Predicted effects of side-chain replacements in a nanobody against phosphoglycolate phosphatase

The target is a bacterial phosphoglycolate phosphatase, an enzyme that removes phosphate from phosphoglycolate; the chain used may be only one domain of it. The binder is a nanobody of 120 residues. Structures and binding outcomes alike are computed here, and none was measured.

Target sequence: MTSSAPVRAVLFDLDGTLLDTAPDMIGALNALRDERGLEPLPFADLRPFVSHGSVALVRLGFPDATPSEFETLRQRFLELYGARIAEGTRPFPGTEALLDALEERRIPWGIVTNKPTRLTEALLEALELRHRACSVVCGDTFPERKPHPRPLLHAAAEAGAAPTQCLFVGDAQRDVLAARAAQMRALVARFGYIGPEDRVDSWPAHGWIDSPLDVLGWLDREADDPFLRR

Starting binder sequence: QVQLVETGGGLVQAGGSLRLSCAASGNLDNILVMGWFRQAPGKQRELVAAITGRGIKLYADSVKGRFTISRDNTKGSVYLQMNSLKPEDTAVYYCAASKLITTEHDEDYWGRGTQVTVSS

In silico complex, binder last:
């Protein structure tokens, strides 16, 4: 075995990495706005915030909500989203081929998301992905969420891989920070939900990808990446 | 920590104009929305105008067509141009920002407010 560990498991963020969830999440926010007599907000303006979850989307949709109104709106958003969980959500182009290739190479893959378990399980079942994942760690699986490393470390253990043998792929700074804290290599999915506040080139990632299939080029890469030595 | 400092308040006659400025400082990462609220004596604080990082603007019905919100992304500054002012616009005007702390939590930051008084 070389001093650089080959990749033995690949762990993914869900929203903005494996799955294009924006149509259903933004659809749910605009359905909530419609219930309140408000015009829809433009998809392009909301898309960069989808990976930040219900708090970000509801705040953008209802910036004047009081704390009690906000939580009511957020719960209604989650109901509306749950009711449409997989209507427009699909894997990003290239994801199915990537997952097939990982499975052909006998490389287990899993999911680490801040999305709640109930919504994650419903979504993965609807897309017939649940049974293929070696691990699914959700936002409420532990008290700690990304960027804390615990969710990633748990997923690595379920995949039977040491952290140094894991590759974590995500579209948010919290994904890179969680991977660094877990001593895993991190890739940024640049096709994901990246907003104007994201300075992606400053994130301490090992690299970035422009398509899901680009992950395959990282599976045999040496651990001699300059970002790894930071 | 975000600190917000309002300037531009004062006394103006009905029909006049004022421009409020809000300077933001500190850690400005992940600010979702900034805006202006106002509170008249004996009234609840109400939204006047808000602007998101992508430039979506929202206005209270009572100020549409008279007030314009804008932002300078490079300075983190937000402005409220108030035209055709009426005595009922008299209030303390507060700059506010909502910042995303975690996927499950945001925090609101408020300025100390600036008085706007519109005399008839």
């Amino acid at each position: 075995m070389t001093s650089s560990a080959p990749v033995r498991a690949v762990l993914f963020d869900l929203d903005g990495t494996l799955l294009d969830t924006a149509p259903d999440m933004i659809g749910a926010l605009n359905a909530l706005r419609d219930e309140r007599g408000l015009e829809p907000l433009p998809f392009a303006d909301l898309r960069p915030f989808v990976s930040h979850g219900s708090v970000a989307l509801v705040r953008l949709g209802f910036p004047d909500a009081t704390p009690s109104e906000f939580e009511t709106l957020r719960q209604r958003f989650l109901e509306l989203y749950g009711a449409r969980i997989a209507e427009g959500t699909r894997p990003f182009p290239g994801t199915e081929a990537l997952l097939d290739a990982l499975e052909e190479r006998r490389i287990p893959w899993g999911i680490v998301t801040n999305k709640p378990t109930r919504l994650t399980e419903a979504l993965l079942e609807a897309l017939e992905l649940r049974h293929r994942a070696c691990s699914v760690v959700c936002g409420d699986t532990f008290p700690e969420r990304k960027p804390h490393p615990r969710p990633l470390l748990h997923a690595a253990a379920e995949a039977g891989a040491a952290p140094t043998q894991c590759l974590f792929v995500g579209d948010a700074q919290r994904d890179v920070l969680a991977a660094r804290a877990a001593q895993m290599r991190a890739l940024v999915a640049r096709f994901g939900y990246i907003g104007p506040e994201d300075r992606v080139d400053s994130w301490p990632a090992h690299g970035w990808i422009d398509s899901p299939l680009d992950v395959l080029g990282w599976l045999d890469r040496e651990a001699d990446d300059p970002f790894l030595r930071r | 920590q975000v600190q917000l400092v309002e300037t531009g308040g004062g006394l103006v006659q009905a029909g006049g104009s004022l421009r409020l400025s809000c300077a933001a400082s500190g850690n400005l990462d992940n600010i979702l929305v900034m805006g202006w609220f106002r509170q008249a004596p004996g009234k609840q604080r109400e939204l006047v105008a808000a602007i998101t990082g992508r430039g979506i603007k929202l206005y209270a019905d009572s100020v549409k067509g008279r007030f314009t919100i804008s932002r300078d992304n490079t300075k983190g500054s937000v402005y409220l141009q108030m035209n055709s002012l009426k005595p009922e616009d008299t209030a303390v005007y507060y700059c506010a920002a909502s910042k995303l702390i975690t996927t499950e939590h945001d925090e609101d930051y408020w300025g100390r407010g600036t008085q706007v008084t519109v005399s008839s």

Numbering is sequential along each chain shown, so binder positions do not follow an antibody numbering scheme. The modelled site on the target combines helical residues, among them D45, F49, H52, V55, A56, R59 and L60, with loop residues such as L41, P63, D64, N114, G195 and E197. It is a mixed surface: nonpolar patches lie beside acidic residues (D45, D64, E197) and basic ones (R59, R174, R199). In the starting design, the first binding loop (CDR1) placed L32 against F49, A56 and R59. In CDR2, R54 formed a salt bridge with D45, and I56 and L58 met L41 and P63. In CDR3, L100 lay against H52, V55 and A56, T103 hydrogen-bonded to N114, and D106 formed a salt bridge with R59.

Each variant below was built on the running best and compared with it.

1. Once R54→Y/D108→E was introduced, the interaction between this binder and the target was predicted to strengthen. Position 54 is in CDR2. The arginine had touched D45, P48, F49 and P196 and held a salt bridge with D45; the tyrosine gave up that bridge and rested on P48, F49 and G195. In CDR3, D108 had made only marginal contact with R59, whereas E108 formed a salt bridge with it. The longer acidic side chain may have reached the arginine better, but the two replacements were not separated. Both were carried forward in the new running best.

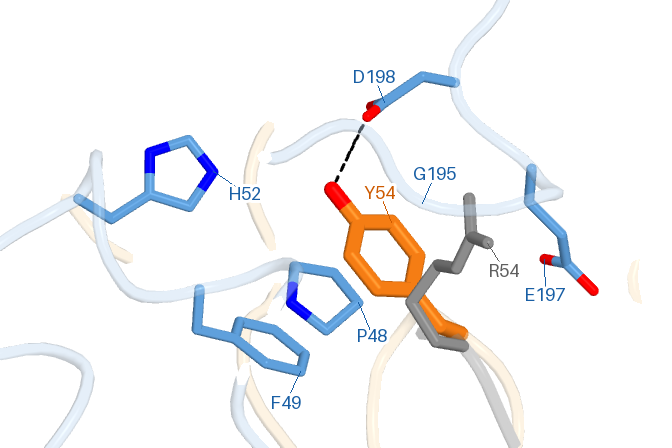
Close-up of R54→Y, with the old side chain in gray, the new one in orange and target residues, including P48, F49 and G195, in blue; the old binder is laid onto the new pose. These views use one predicted model apiece and draw its polar contacts as dashes; the discussion ignores those that don't recur across predictions.

2. Y54→S/T103→A was predicted to weaken binding. In CDR2, Y54 had covered P48, F49 and G195; S54 instead hydrogen-bonded to the backbone of D45 and touched D45 and F49. In CDR3, T103 had hydrogen-bonded to N114 and packed against R174, while A103 kept only faint contacts with H52, V55 and R145. I56 gained contact with L41. Both new side chains are smaller, which probably cost contact area, though the share of each is unknown. The running best was kept.

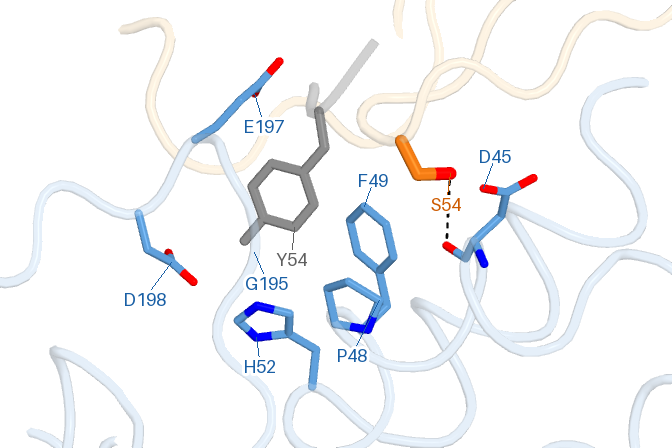
Close-up of Y54→S, with target residues including D45, P48, F49 and G195.

3. Following L32→V/Y54→E, this binder was predicted to bind the target far less tightly than the running best. L32, in CDR1, had packed against A56 and R59, and Y54, in CDR2, against P48, F49 and G195. The model did not settle on a reliable placement for the variant, so no new contacts can be read. Valine is smaller than leucine, and glutamate swaps an aromatic ring for a charge; either change may have contributed. Neither was carried forward.

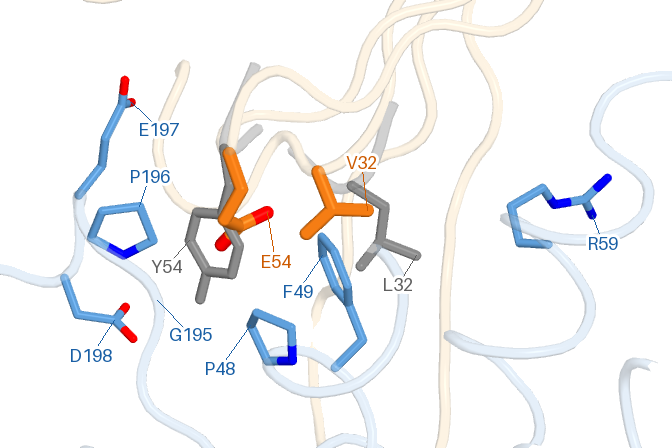
Close-up of Y54→E and L32→V, with target residues including P48, F49, R59 and G195; the variant is laid onto the earlier design's pose.

4. The T52→N variant of this binder was predicted to be a weaker binder than the running best. Position 52 is in CDR2, where threonine lay against L60 of the target. Asparagine kept that contact, and the framework residue R71 even gained a salt bridge with E197. The contacts therefore do not account for the loss; asparagine's more polar side chain may simply have suited L60 less well. T52 was retained.

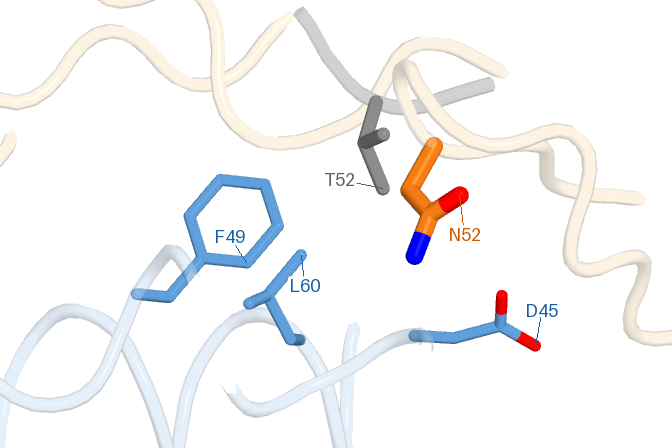
Close-up of T52→N, with target residues D45, F49 and L60.

5. All told, the Y54→R/D106→R variant was predicted to bind the target much more weakly. Y54 had rested on P48, F49 and G195, and D106, in CDR3, had touched V55 and formed a salt bridge with R59. The modelled placement was again unreliable, leaving no new contacts to compare. Arginine at 54 had been present in the starting design, but arginine at 106 was new and would have set a positive charge where an acid had faced R59. Repulsion there is a plausible cause, not an isolated one. The running best stood.

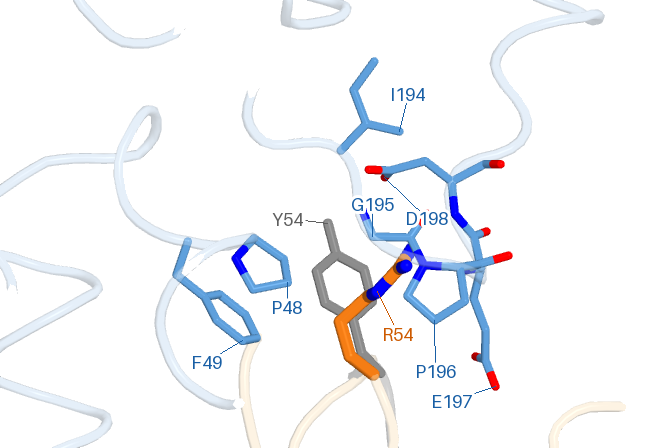
Close-up of Y54→R, with target residues including P48, F49, G195 and E197; the variant is laid onto the earlier design's pose.

6. With S98→R/L100→M, the binder might well bind the target far less avidly, according to the prediction. Both positions are in CDR3. S98 had touched R59; R98 still did, but brought a like charge close to it. L100 had packed against H52 and V55, and M100 met V55 and A56 instead. The salt bridge between the binder's E108 and R59 disappeared. Crowding two positive charges together probably hurt, although the effect of methionine cannot be separated from it. Neither replacement was kept.

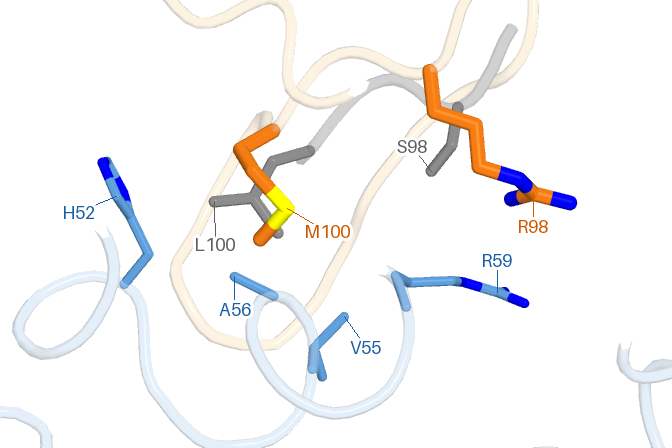
Close-up of L100→M and S98→R, with target residues H52, V55, A56 and R59.

7. Once D106→I was introduced, the interaction between this binder and the target was predicted to strengthen. In CDR3, D106 had touched V55 and held a salt bridge with R59. I106 lost the bridge but packed against both V55 and R59, while L100 gave up its own contact with V55. A nonpolar side chain probably suited V55 better than a charged one, and E108 still paired with R59. I106 was carried forward in the new running best.

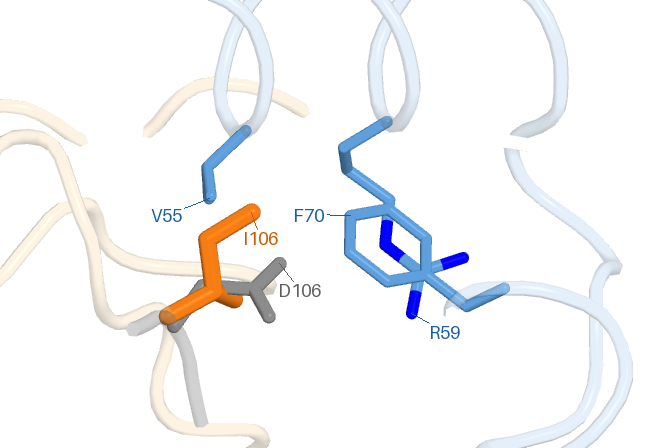
Close-up of D106→I, with target residues V55, R59 and F70.

8. G55→V was predicted to improve binding by a large margin. Position 55 is in CDR2, and its glycine, lacking a side chain, had made no steady contact with the target. V55 packed against D45. Nearby, T52 gained a hydrogen bond to the backbone of L60, Y54 reached E197, and I56 touched L41. The added side chain may have helped by filling space beside D45 and by favoring these neighboring contacts. V55 joined the running best.

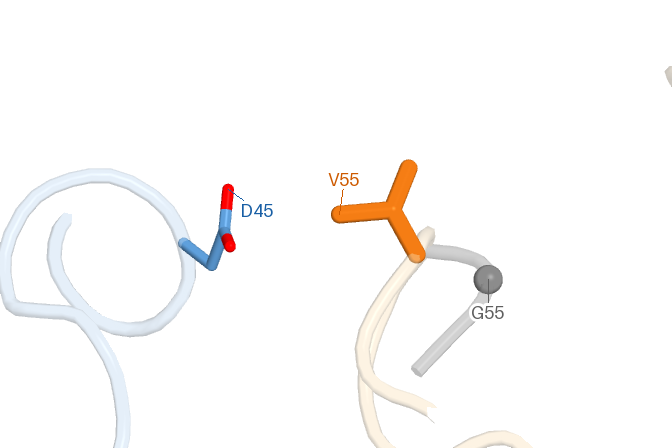
Close-up of G55→V, with target residue D45.

9. Following L32→G/I56→V, this binder was predicted to bind the target far less tightly than the running best. L32, in CDR1, had packed against F49, A56, R59 and L60; I56, in CDR2, had covered L41, P42, D45 and L46. No dependable placement was modelled for the variant, so its contacts are unknown. Both replacements removed nonpolar surface, glycine all of leucine's side chain, which probably left the site poorly covered. Their effects were not separated, and both were dropped.

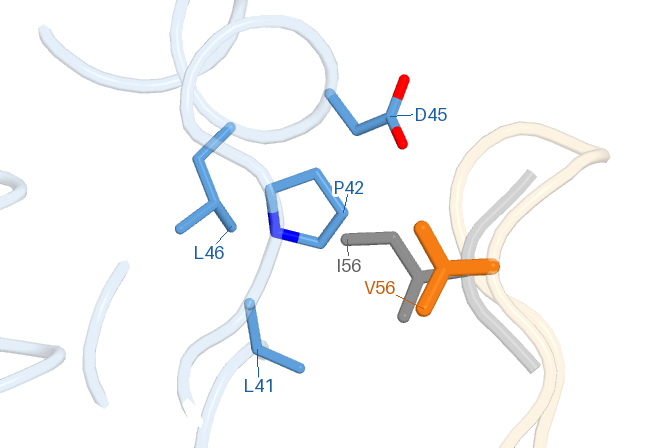
Close-up of I56→V, with target residues L41, P42, D45 and L46; the variant is laid onto the earlier design's pose.

10. The S98→M variant of this binder was predicted to be no different from the running best in binding. In CDR3, S98 and M98 alike lay against R59. Elsewhere, the framework residue K75 gained a salt bridge with E197, while A50 lost its contact with P63. These changes may have offset one another. S98 was retained.

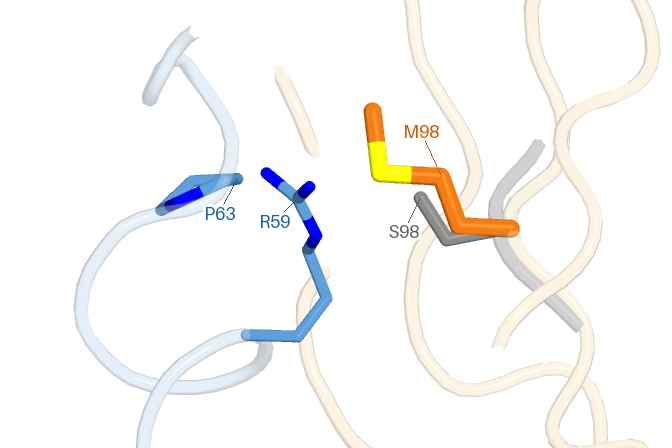
Close-up of S98→M, with target residues R59 and P63.

11. All told, the D29→A/I106→F variant was predicted to bind the target no differently. D29, in CDR1, had formed a salt bridge with R199, and A29 made no steady contact. In CDR3, I106 had packed against V55 and R59; F106 met R59 and F70. S98 gained a hydrogen bond to R59, and A50 lost P63. Phenylalanine's contact with F70 may have compensated for the missing salt bridge, but the pair cannot be divided. The running best was unchanged.

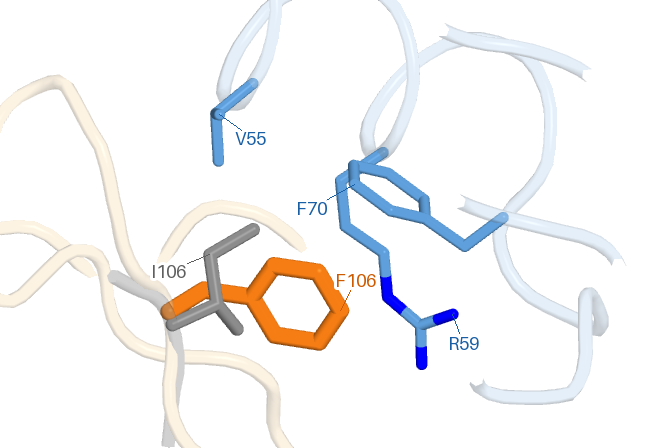
Close-up of I106→F, with target residues V55, R59 and F70.

12. With L58→K, the binder might well bind the target less avidly, according to the prediction. In CDR2, L58 had packed against P63. K58 kept that contact and added a salt bridge with D64, yet F37 lost its contact with D64 and A50 its contact with P63. The new charge pair apparently did not repay the loss of nonpolar packing around it. L58 stayed.

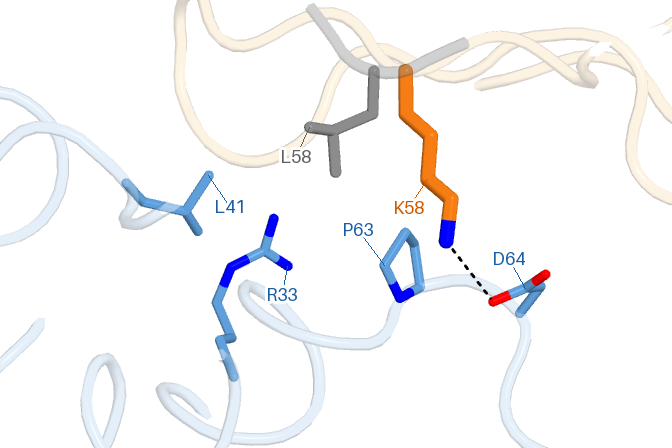
Close-up of L58→K, with target residues R33, L41, P63 and D64.

13. Once L100→R was introduced, the interaction between this binder and the target was predicted to weaken. In CDR3, L100 had packed against H52 and A56. R100 kept H52, adding a hydrogen bond to it, but lost A56 and came close to the like-charged R174. The salt bridge between the binder's R71 and E197 was also lost. Repulsion from R174 probably outweighed the hydrogen bond. L100 was retained.

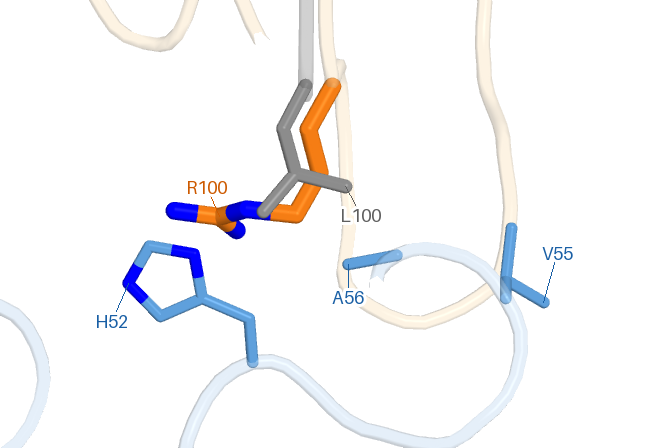
Close-up of L100→R, with target residues H52, V55 and A56.

14. V55→I was predicted to have no effect on binding. In CDR2, I55 packed against D45 just as V55 had. The two side chains are both nonpolar and differ little in size, which fits the result. V55 was kept.

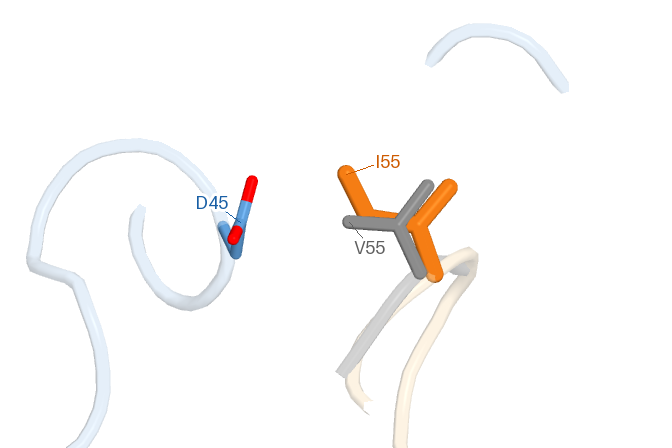
Close-up of V55→I, with target residue D45.

The overall best was therefore the variant from paragraph 8, which carries R54→Y, D108→E, D106→I and G55→V. It was predicted to bind far more strongly than the starting design, with a confidently modelled interface.

Final binder sequence: QVQLVETGGGLVQAGGSLRLSCAASGNLDNILVMGWFRQAPGKQRELVAAITGYVIKLYADSVKGRFTISRDNTKGSVYLQMNSLKPEDTAVYYCAASKLITTEHIEEYWGRGTQVTVSS

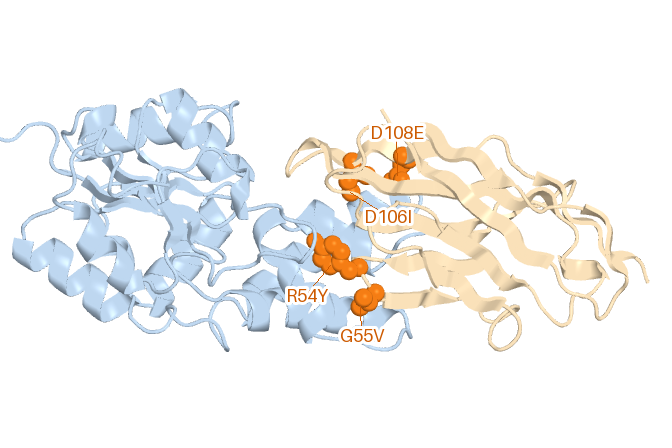
The whole final complex, with the target in pale blue, the binder in pale orange and the side chains that differ from the start as orange spheres.

What this target wants from a binder, as far as the predictions show, is a nonpolar core with a few well-placed charges. In CDR2, they favored a branched nonpolar side chain at 55 beside D45, where valine and isoleucine did equally well and glycine did much worse. Leucine at 58, against P63, was favored over lysine despite the latter's salt bridge with D64, and threonine at 52, near L60, over asparagine. Tyrosine at 54, over P48 and F49, belonged to every improved design, but each replacement there was tested alongside another, so its own value remains uncertain.

In CDR3, the predictions favored leucine at 100, against H52 and A56, over arginine. At 106, beside V55 and R59, isoleucine was favored over aspartate, and phenylalanine held level when paired with the loss of D29. Position 98 accepted serine or methionine next to R59. An acid at 108 appears useful for pairing with R59, though glutamate was never tested alone. Leucine at 32, isoleucine at 56 and threonine at 103 were each lost only in weaker double variants, so keeping them is the cautious choice.

The clearest thing to avoid is added positive charge near R59 and R174: arginine at 100 was unfavorable alone, and at 98 and 106 it appeared only in much weaker pairs. A new salt bridge or hydrogen bond was also no guarantee of a better prediction when packing around it was lost.